# Designing a minibinder against ADP-ribose 1''-phosphate phosphatase

The binder covers a stretch of ADP-ribose 1''-phosphate phosphatase built around a strand near the target's N-terminus. That strand is flanked by short helices, loops and the helix near the C-terminus, which together present a mixture of hydrophobic and charged side chains. All structures and binding effects described here come from computation, with no laboratory measurement behind them.

Target sequence: MQPIVEETKEIPNPSLLEKISVWRGDLTKLQIDAIVNAANESLLGGGGVDGAIHRGAGPELLKECRGLNGCKPGDAKITKGYNLPAKHVVHTVGPRGEHPSVLESCYSRALELAKQNNLRTIAFPCISTGIFGYPNENAARIALGTTRKWLEKDDNSGKIDRVVFCVFLEVDCEIYDRLVYSYFPPN

Starting binder, 67 residues: MDKAERIARKRLEEMGYLVLPPVILGTTPQHPYPRFVFNAYDPKTRRFTKILVIARGSDEIEMKEIN

Computed backbone of the complex, before any changes:
């Protein structure tokens, strides 16, 4: 059990804060424009959230994924959501081990695909923190920081209404709860 | 739905919480009403509390704390 530690905060921006949700639960239950899949390079399914997404979407998702011919780490590809409440799935491949620029690319590429497809709401799982070996707090800082930087760039904040950080493990919930107001401080 | 969200947010803010915007859960036969989950931060305790809101009508909401 750690004491509460004050973090250096970003500059408050209420319009950005209104876009951010942190939620502990099943990503596959969200009614949202897009959910992000923490996929492997084949895009043909796996364990964890990848397995849950394929189970929820049904078999047509795999059929579409076969036609995508895989995906490199740091890149992302979009499919339909099929039987999921989400309209689309954005499949991204996180780094194995701690590679910050690759993880940043997962978030920025997924957000860019949402913008390009006129999807205004998107939810991320924790990418690379499980079996891929990215330290949980370092990954959360990349997720929150990259998202804030992306929203501040160009006309991006006008194109996205909501970014959800979906956490599953208690450790990730504690980390995101502690860090969210450091990256998106209230007035 | 939008009204139910605003009512729930206002109640939480009156209780002293800072709230992040909620997520929306898809309906199922077991959960036929719209459901939102707020992440509500208490500045005094520095803890988040998760609040499930079930919208049973435009002005009728049920709120309960979840973990």
């Amino acid at each position: 059990m750690q004491p509460i530690v004050e973090e250096t905060k970003e500059i408050p921006n209420p319009s950005l804060l209104e876009k951010i949700s942190v939620w502990r639960g099943d990503l596959t239950k969200l009614q949202i424009d897009a959910i992000v899949n923490a996929a492997n390079e084949s895009l043909l399914g796996g364990g964890g959230v990848d397995g849950a997404i394929h189970r929820g979407a049904g078999p047509e998702l795999l059929k579409e994924c076969r036609g995508l011919n895989g995906c490199k780490p740091g890149d992302a590809k979009i499919t339909k959501g099929y039987n999921l409440p989400a309209k689309h799935v954005v499949h991204t491949v996180g780094p194995r081990g701690e590679h910050p620029s690759v993880l940043e690319s997962c978030y920025s590429r997924a957000l860019e695909l949402a913008k390009q497809n006129n999807l205004r709401t998107i939810a991320f799982p924790c990418i690379s923190t499980g079996i891929f070996g990215y330290p949980n707090e370092n990954a959360a800082r990349i997720a929150l920081g990259t998202t804030r930087k992306w929203l501040e760039k160009d006309d991006n904040s006008g194109k996205i209404d909501r970014v959800v950080f979906c956490v599953f493990l208690e450790v990730d919930c504690e980390i995101y709860d502690r860090l969210v107001y450091s990256y998106f401080p209230p007035n | 739905m939008d009204k139910a969200e605003r009512i729930a947010r206002k109640r939480l803010e009156e209780m002293g919480y800072l709230v992040l915007p909620p997520v929306i859960l898809g309906t199922t036969p077991q959960h036929p009403y719209p459901r939102f989950v707020f992440n509500a931060y208490d500045p005094k305790t520095r803890r988040f509390t998760k609040i499930l809101v079930i919208a049973r009508g435009s002005d009728e909401i049920e709120m309960k704390e979840i973990n």

At the outset, a binder loop containing Leu18, Leu20 and Pro21 lies across target Glu18, Val22, Arg162 and Tyr181. The binder's first strand then passes target Trp23, Leu30 and Gln31, while its second and third strands reach target Asp177 and Tyr181. Each mutant is compared with the parent, meaning the best design up to that point.

1. Gly26 to Ala ranks far better than the starting design. This binder residue sits in the loop just after the first strand, where its backbone hydrogen bonds to the backbone of target Lys29. Alanine keeps that bond and adds a methyl group that rests against target Pro85. The gain probably comes from this small hydrophobic contact, perhaps helped by alanine being less flexible than glycine. The mutant becomes the parent.

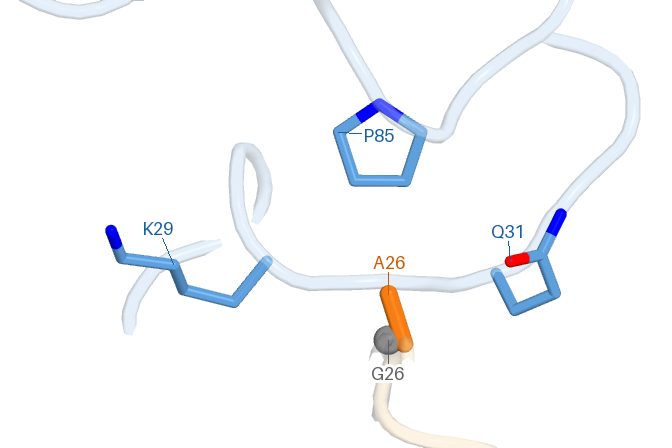
Gly26 to Ala beside target Lys29, Gln31 and Pro85, with the old side chain gray, the new one orange and target residues blue. These views use one predicted model apiece and draw its polar contacts as dashes; some don't hold up in repeat predictions, and the text doesn't count them.

2. Tyr41 to Ile lowers the predicted affinity. In the parent, this tyrosine on the binder's second strand lies against target Ile4. Isoleucine meets target Tyr181 instead, and binder Leu20 picks up a contact with target Leu17. A short, branched side chain may be a poor replacement for a ring that can reach the target's N-terminal segment. Tyr41 stays.

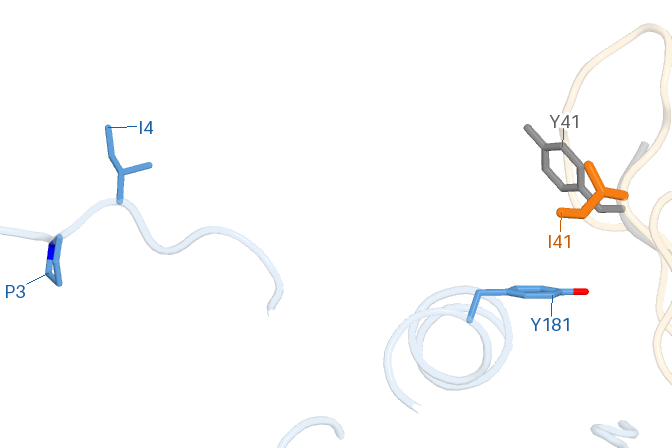
Tyr41 to Ile, shown with target Pro3, Ile4 and Tyr181.

3. Glu5 to Ala together with Leu20 to Val ranks far worse. Glu5, in the binder's first helix, has no consistent contact with the target, whereas Leu20 extends from its loop to target Val22 and Tyr181. The mutant cannot be placed on the target with confidence, so its contacts are unknown. Shortening a hydrophobic interface residue is the more obvious suspect, but the pair does not separate the effects. Neither substitution is kept.

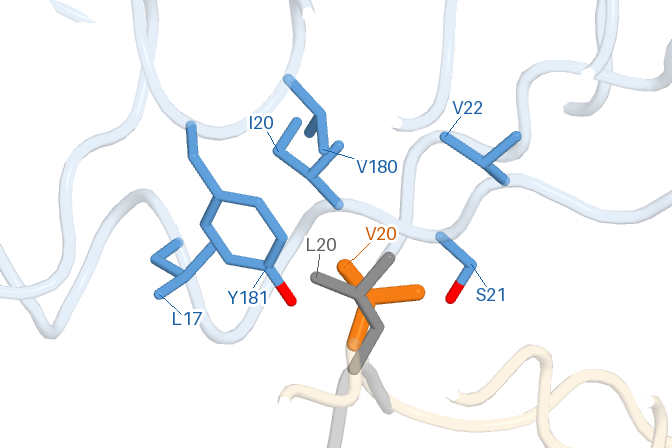
Leu20 to Val among target Leu17, Ile20, Ser21, Val22, Val180 and Tyr181.

4. With Leu18 to Pro, the ranking is about the same. The binder's loop leucine touches target Ile4 and Tyr181, while proline only grazes Tyr181. Elsewhere in the binder, Pro21 gains contact with target Ile20, and Arg47 forms a salt bridge with target Glu170 and meets Glu174, although Asn39 loses its hydrogen bond to target Asp177. The gains and losses may simply cancel. The parent is unchanged.

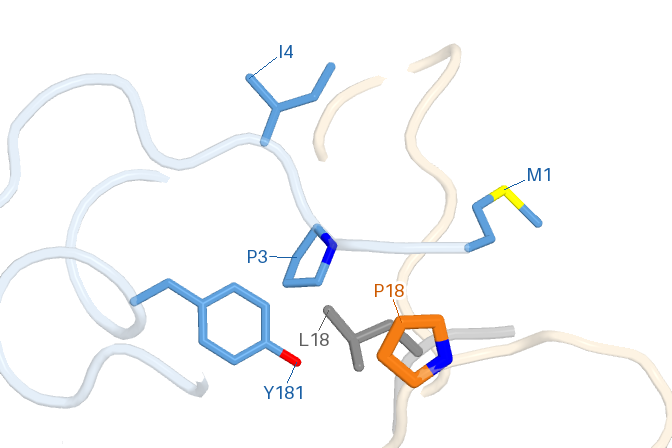
Leu18 to Pro near target Met1, Pro3, Ile4 and Tyr181.

5. Predicted affinity is much lower for Phe48 to Ala. From the binder's third strand, the phenyl ring covers target Asp177 and Tyr181; alanine leaves only a faint contact with Asp177. Binder Leu20 also trades target Val22 for Leu17, and the hydrogen bond from binder Asn39 to Asp177 disappears. A methyl group seems too small to engage this face of the target's helix, and Phe48 is retained.

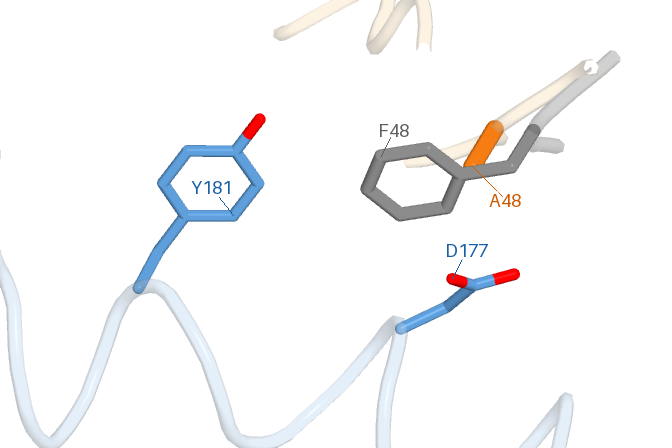
Phe48 to Ala opposite target Asp177 and Tyr181.

6. Leu25 to Pro ranks far worse. Leucine, on the binder's first strand, normally leans on target Trp23. In the mutant the binder shifts, and the proline ends up at target Pro186. Binder Arg9 loses its salt bridge to target Glu18, and binder Leu20 leaves target Val22 and Tyr181. Proline lacks leucine's reach and has no backbone NH for strand pairing, and either could contribute. The substitution is dropped.

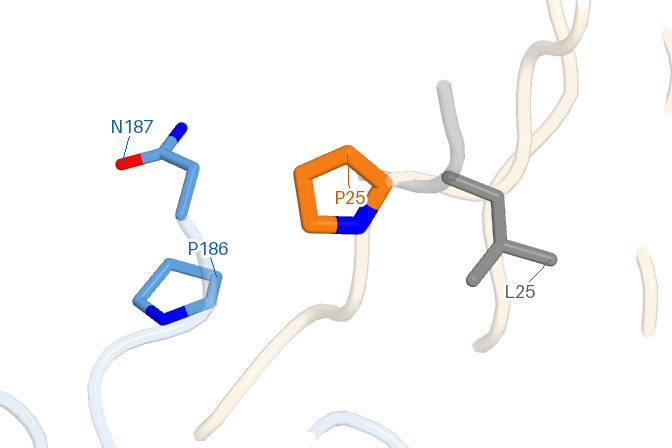
Leu25 to Pro with target Pro186 and Asn187, the old binder superimposed on the new pose.

7. Leu18 to Val gives a lower predicted affinity. Like proline, valine gives up target Ile4 and hardly reaches Tyr181, while binder Leu20 gains contacts with target Leu17 and Ser21. Since proline loses the same packing without a penalty, shortening alone does not explain the result. Valine may suit the loop's shape less well, or miss the compensating contacts seen with proline. Leu18 remains.

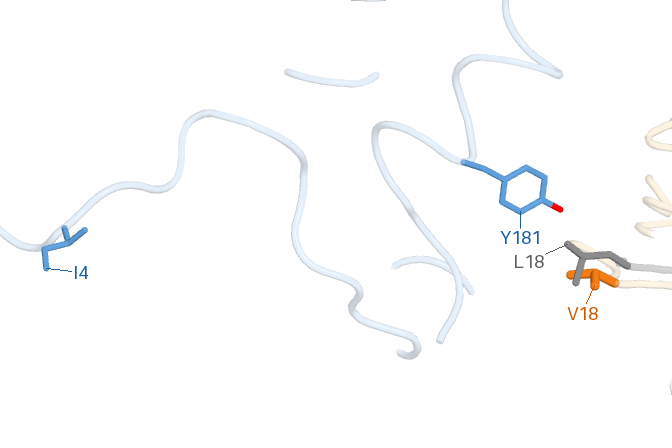
Leu18 to Val beside target Ile4 and Tyr181.

8. For Leu25 to Val, the ranking is far worse. The firm contact with target Trp23 dwindles to a light brush against Trp23 and Lys29. Valine is hydrophobic and generally comfortable in strands, so the likely problem is length: it is one carbon shorter than leucine and falls short of the indole ring. The parent stands.

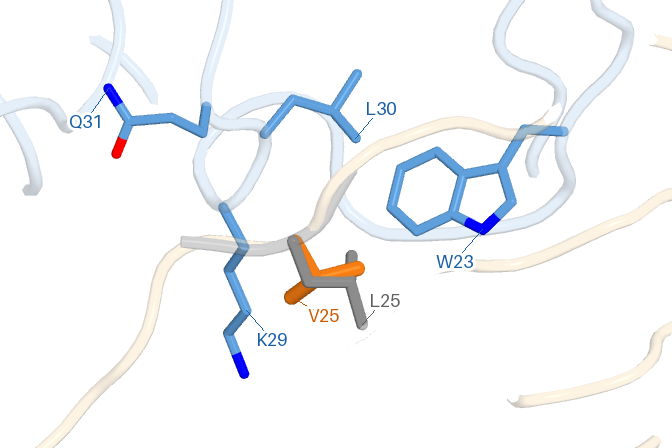
Leu25 to Val, shown with target Trp23, Lys29, Leu30 and Gln31.

9. Leu25 to Ala also ranks far worse. The substitution removes most of the side chain that meets target Trp23, and no reliable binding arrangement emerges. Proline, valine and alanine differ in their backbone preferences, but all are shorter than leucine, which suggests that reaching the tryptophan is what matters here. Leu25 is kept.

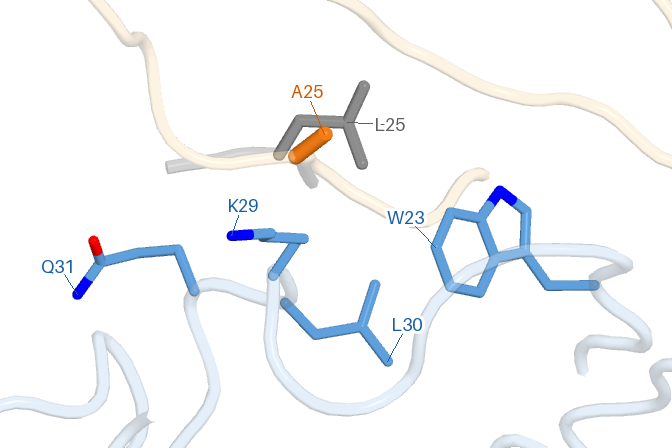
Leu25 to Ala in the neighborhood of target Trp23, Lys29, Leu30 and Gln31.

10. Combining Ile24 to Gln with Phe48 to Lys leaves predicted affinity essentially unchanged. On the binder's first strand, glutamine preserves both the backbone hydrogen bond and the packing that isoleucine has with target Gln31. Lys48 exchanges the ring's contacts with target Asp177 and Tyr181 for a salt bridge to Asp177. Binder Asn39 loses its bond to that aspartate, while binder Glu5 pairs with target Arg162, and binder Leu20 and Pro21 gain target Leu17 and Ile20, respectively. Charge pairing may make up for the missing ring in a way alanine cannot, though the lysine is not tested alone. Neither substitution is carried forward.

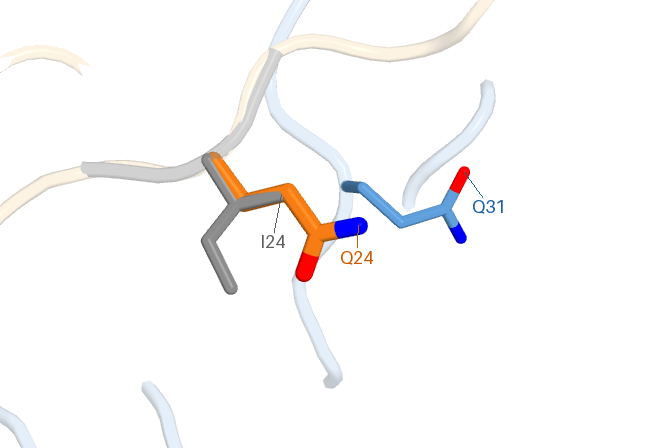
Ile24 to Gln next to target Gln31.

11. Pro21 to Ala with Lys50 to Gln ranks far better. In the binder's loop, proline touches target Glu18 and Arg162 and makes a backbone hydrogen bond to target Ser21. Alanine keeps the Ser21 and Arg162 contacts and adds a bond to the backbone of target Ile20, plausibly because it has the NH that proline lacks. On the third strand, Lys50 scarcely meets target Arg24, whereas glutamine lies against it and hydrogen bonds to its backbone. Removing a positive charge beside an arginine may also help. Binder Leu20 gains target Ser21, and binder Arg9 loses its salt bridge to target Glu18. The credit cannot be divided between the substitutions, and both join Ala26 in the new parent.

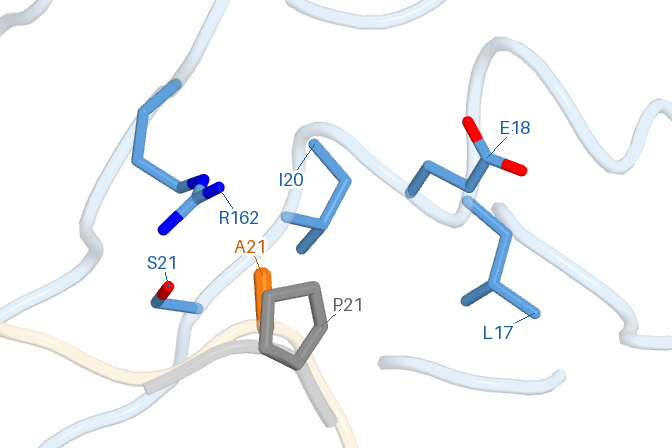
Pro21 to Ala among target Leu17, Glu18, Ile20, Ser21 and Arg162.

12. Val23 to Thr sharply lowers predicted affinity. This valine on the binder's first strand nestles among target Trp23, Leu30 and Val164. Threonine keeps the first two but loses Val164. Binder Tyr41 also moves from target Ile4 to Tyr181, and binder Asn39 lets go of target Asp177. Threonine has nearly the shape of valine, so the cost probably lies in placing a hydroxyl group in hydrophobic surroundings. Val23 stays.

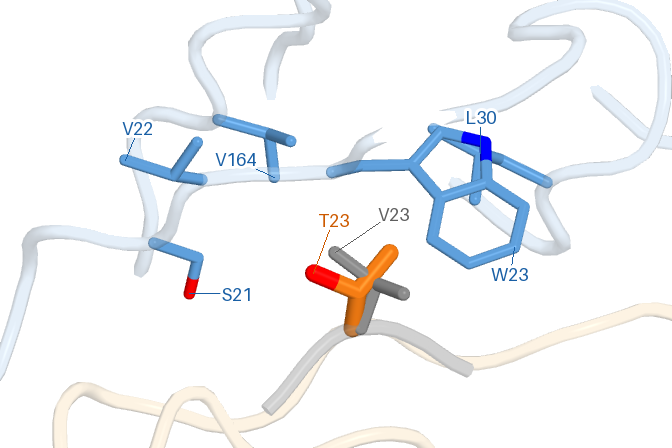
Val23 to Thr, shown with target Ser21, Val22, Trp23, Leu30 and Val164.

13. The mutant carrying Val19 to Tyr and Ala21 to Glu ranks far worse. In the parent's loop, Val19 only skims target Tyr181, while Ala21 bonds through its backbone to target Ile20 and Ser21 and touches Arg162. The mutant's position on the target is too uncertain for contacts to be read. Either larger side chain might crowd the loop, but the cause remains unresolved, and both are set aside.

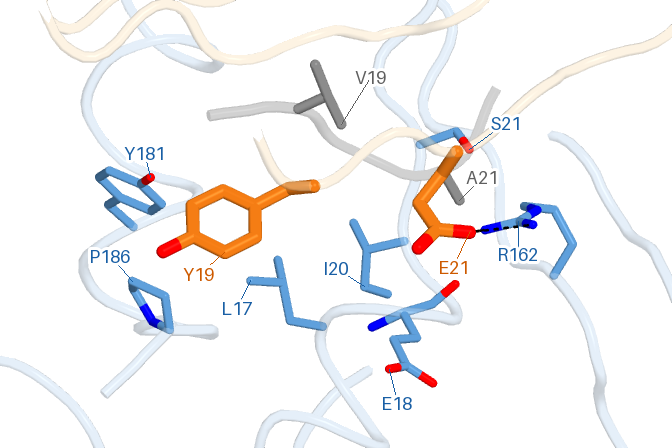
Ala21 to Glu and Val19 to Tyr with target Leu17, Glu18, Ile20, Ser21, Arg162, Tyr181 and Pro186.

14. Leu18 to Arg plus Phe48 to His ranks about level with the parent. Arginine maintains the leucine's contacts with target Tyr181 and Pro186, presumably using the hydrocarbon part of its side chain. Histidine still meets target Asp177 but loses Ile4, which the phenylalanine reaches in this parent. Binder Tyr41 loses Ile4 too, and binder Asn39 gains a hydrogen bond to the backbone of target Val22. Both positions appear to tolerate sizable polar residues, at least in combination. The parent is retained.

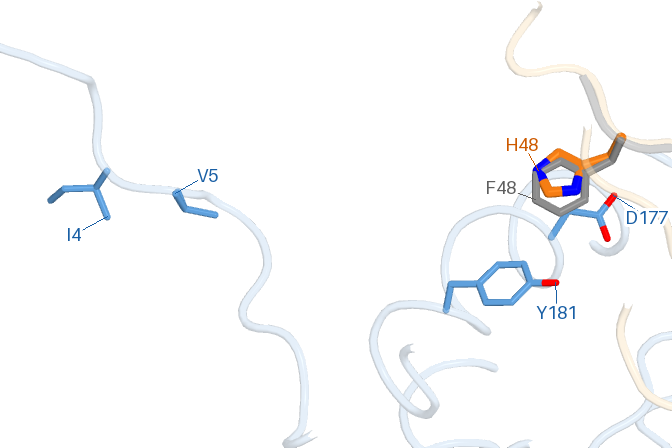
Phe48 to His near target Ile4, Val5, Asp177 and Tyr181.

15. Predicted affinity holds roughly steady with Ile24 to Gln and Asn39 to Arg. Glutamine again reproduces isoleucine's contacts with target Gln31. On the binder's second strand, arginine replaces the hydrogen bond to target Asp177 with a salt bridge and also touches target Val22. Binder Leu18 and Tyr41 gain target Pro3, while a new backbone bond from binder Pro22 to target Ser21 accompanies the loss of Leu20's contact there. The added charge pair brings no net benefit in this combination, and neither substitution is kept.

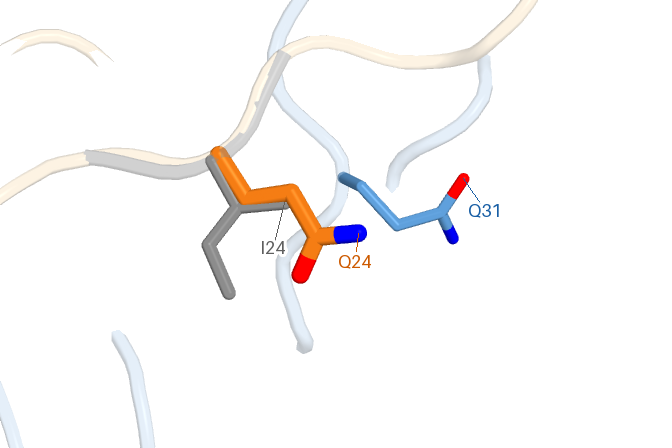
Ile24 to Gln alongside target Gln31.

The best design overall is mutant 11, which carries Pro21 to Ala, Gly26 to Ala and Lys50 to Gln. It ranks far better than the start, and its interface is predicted with confidence.

Final binder: MDKAERIARKRLEEMGYLVLAPVILATTPQHPYPRFVFNAYDPKTRRFTQILVIARGSDEIEMKEIN

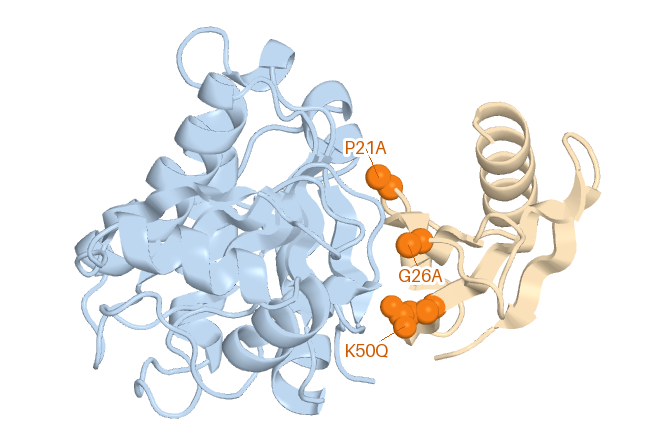
The final complex, with the target pale blue, the binder pale orange and the side chains that differ from the start as orange spheres.

The predictions favor a binder that covers target Trp23 and its neighbors with well-fitted hydrophobic side chains: valine at binder position 23, reaching Leu30 and Val164, and leucine at position 25. Backbone hydrogen bonds surround this core, running from binder positions 21, 22, 24 and 26 to target Ile20, Ser21, Arg162, Gln31 and Lys29. Alanine at 26 adds contact with target Pro85, and alanine at 21 is favored together with a glutamine at 50 that faces target Arg24.

Toward the target's C-terminal helix, the predictions support keeping binder Leu20 against Val22 and Tyr181, although the evidence comes from a double mutant, and binder Tyr41 near Ile4. Position 48 seems to need a side chain large enough to engage target Asp177, with phenylalanine, lysine and histidine all serving in the combinations tried. Binder positions 18, 24 and 39 allow some variety. The changes to avoid are a polar group at 23, a shorter residue at 25, alanine at 48, isoleucine at 41, valine at 18, and the pairing of tyrosine at 19 with glutamate at 21.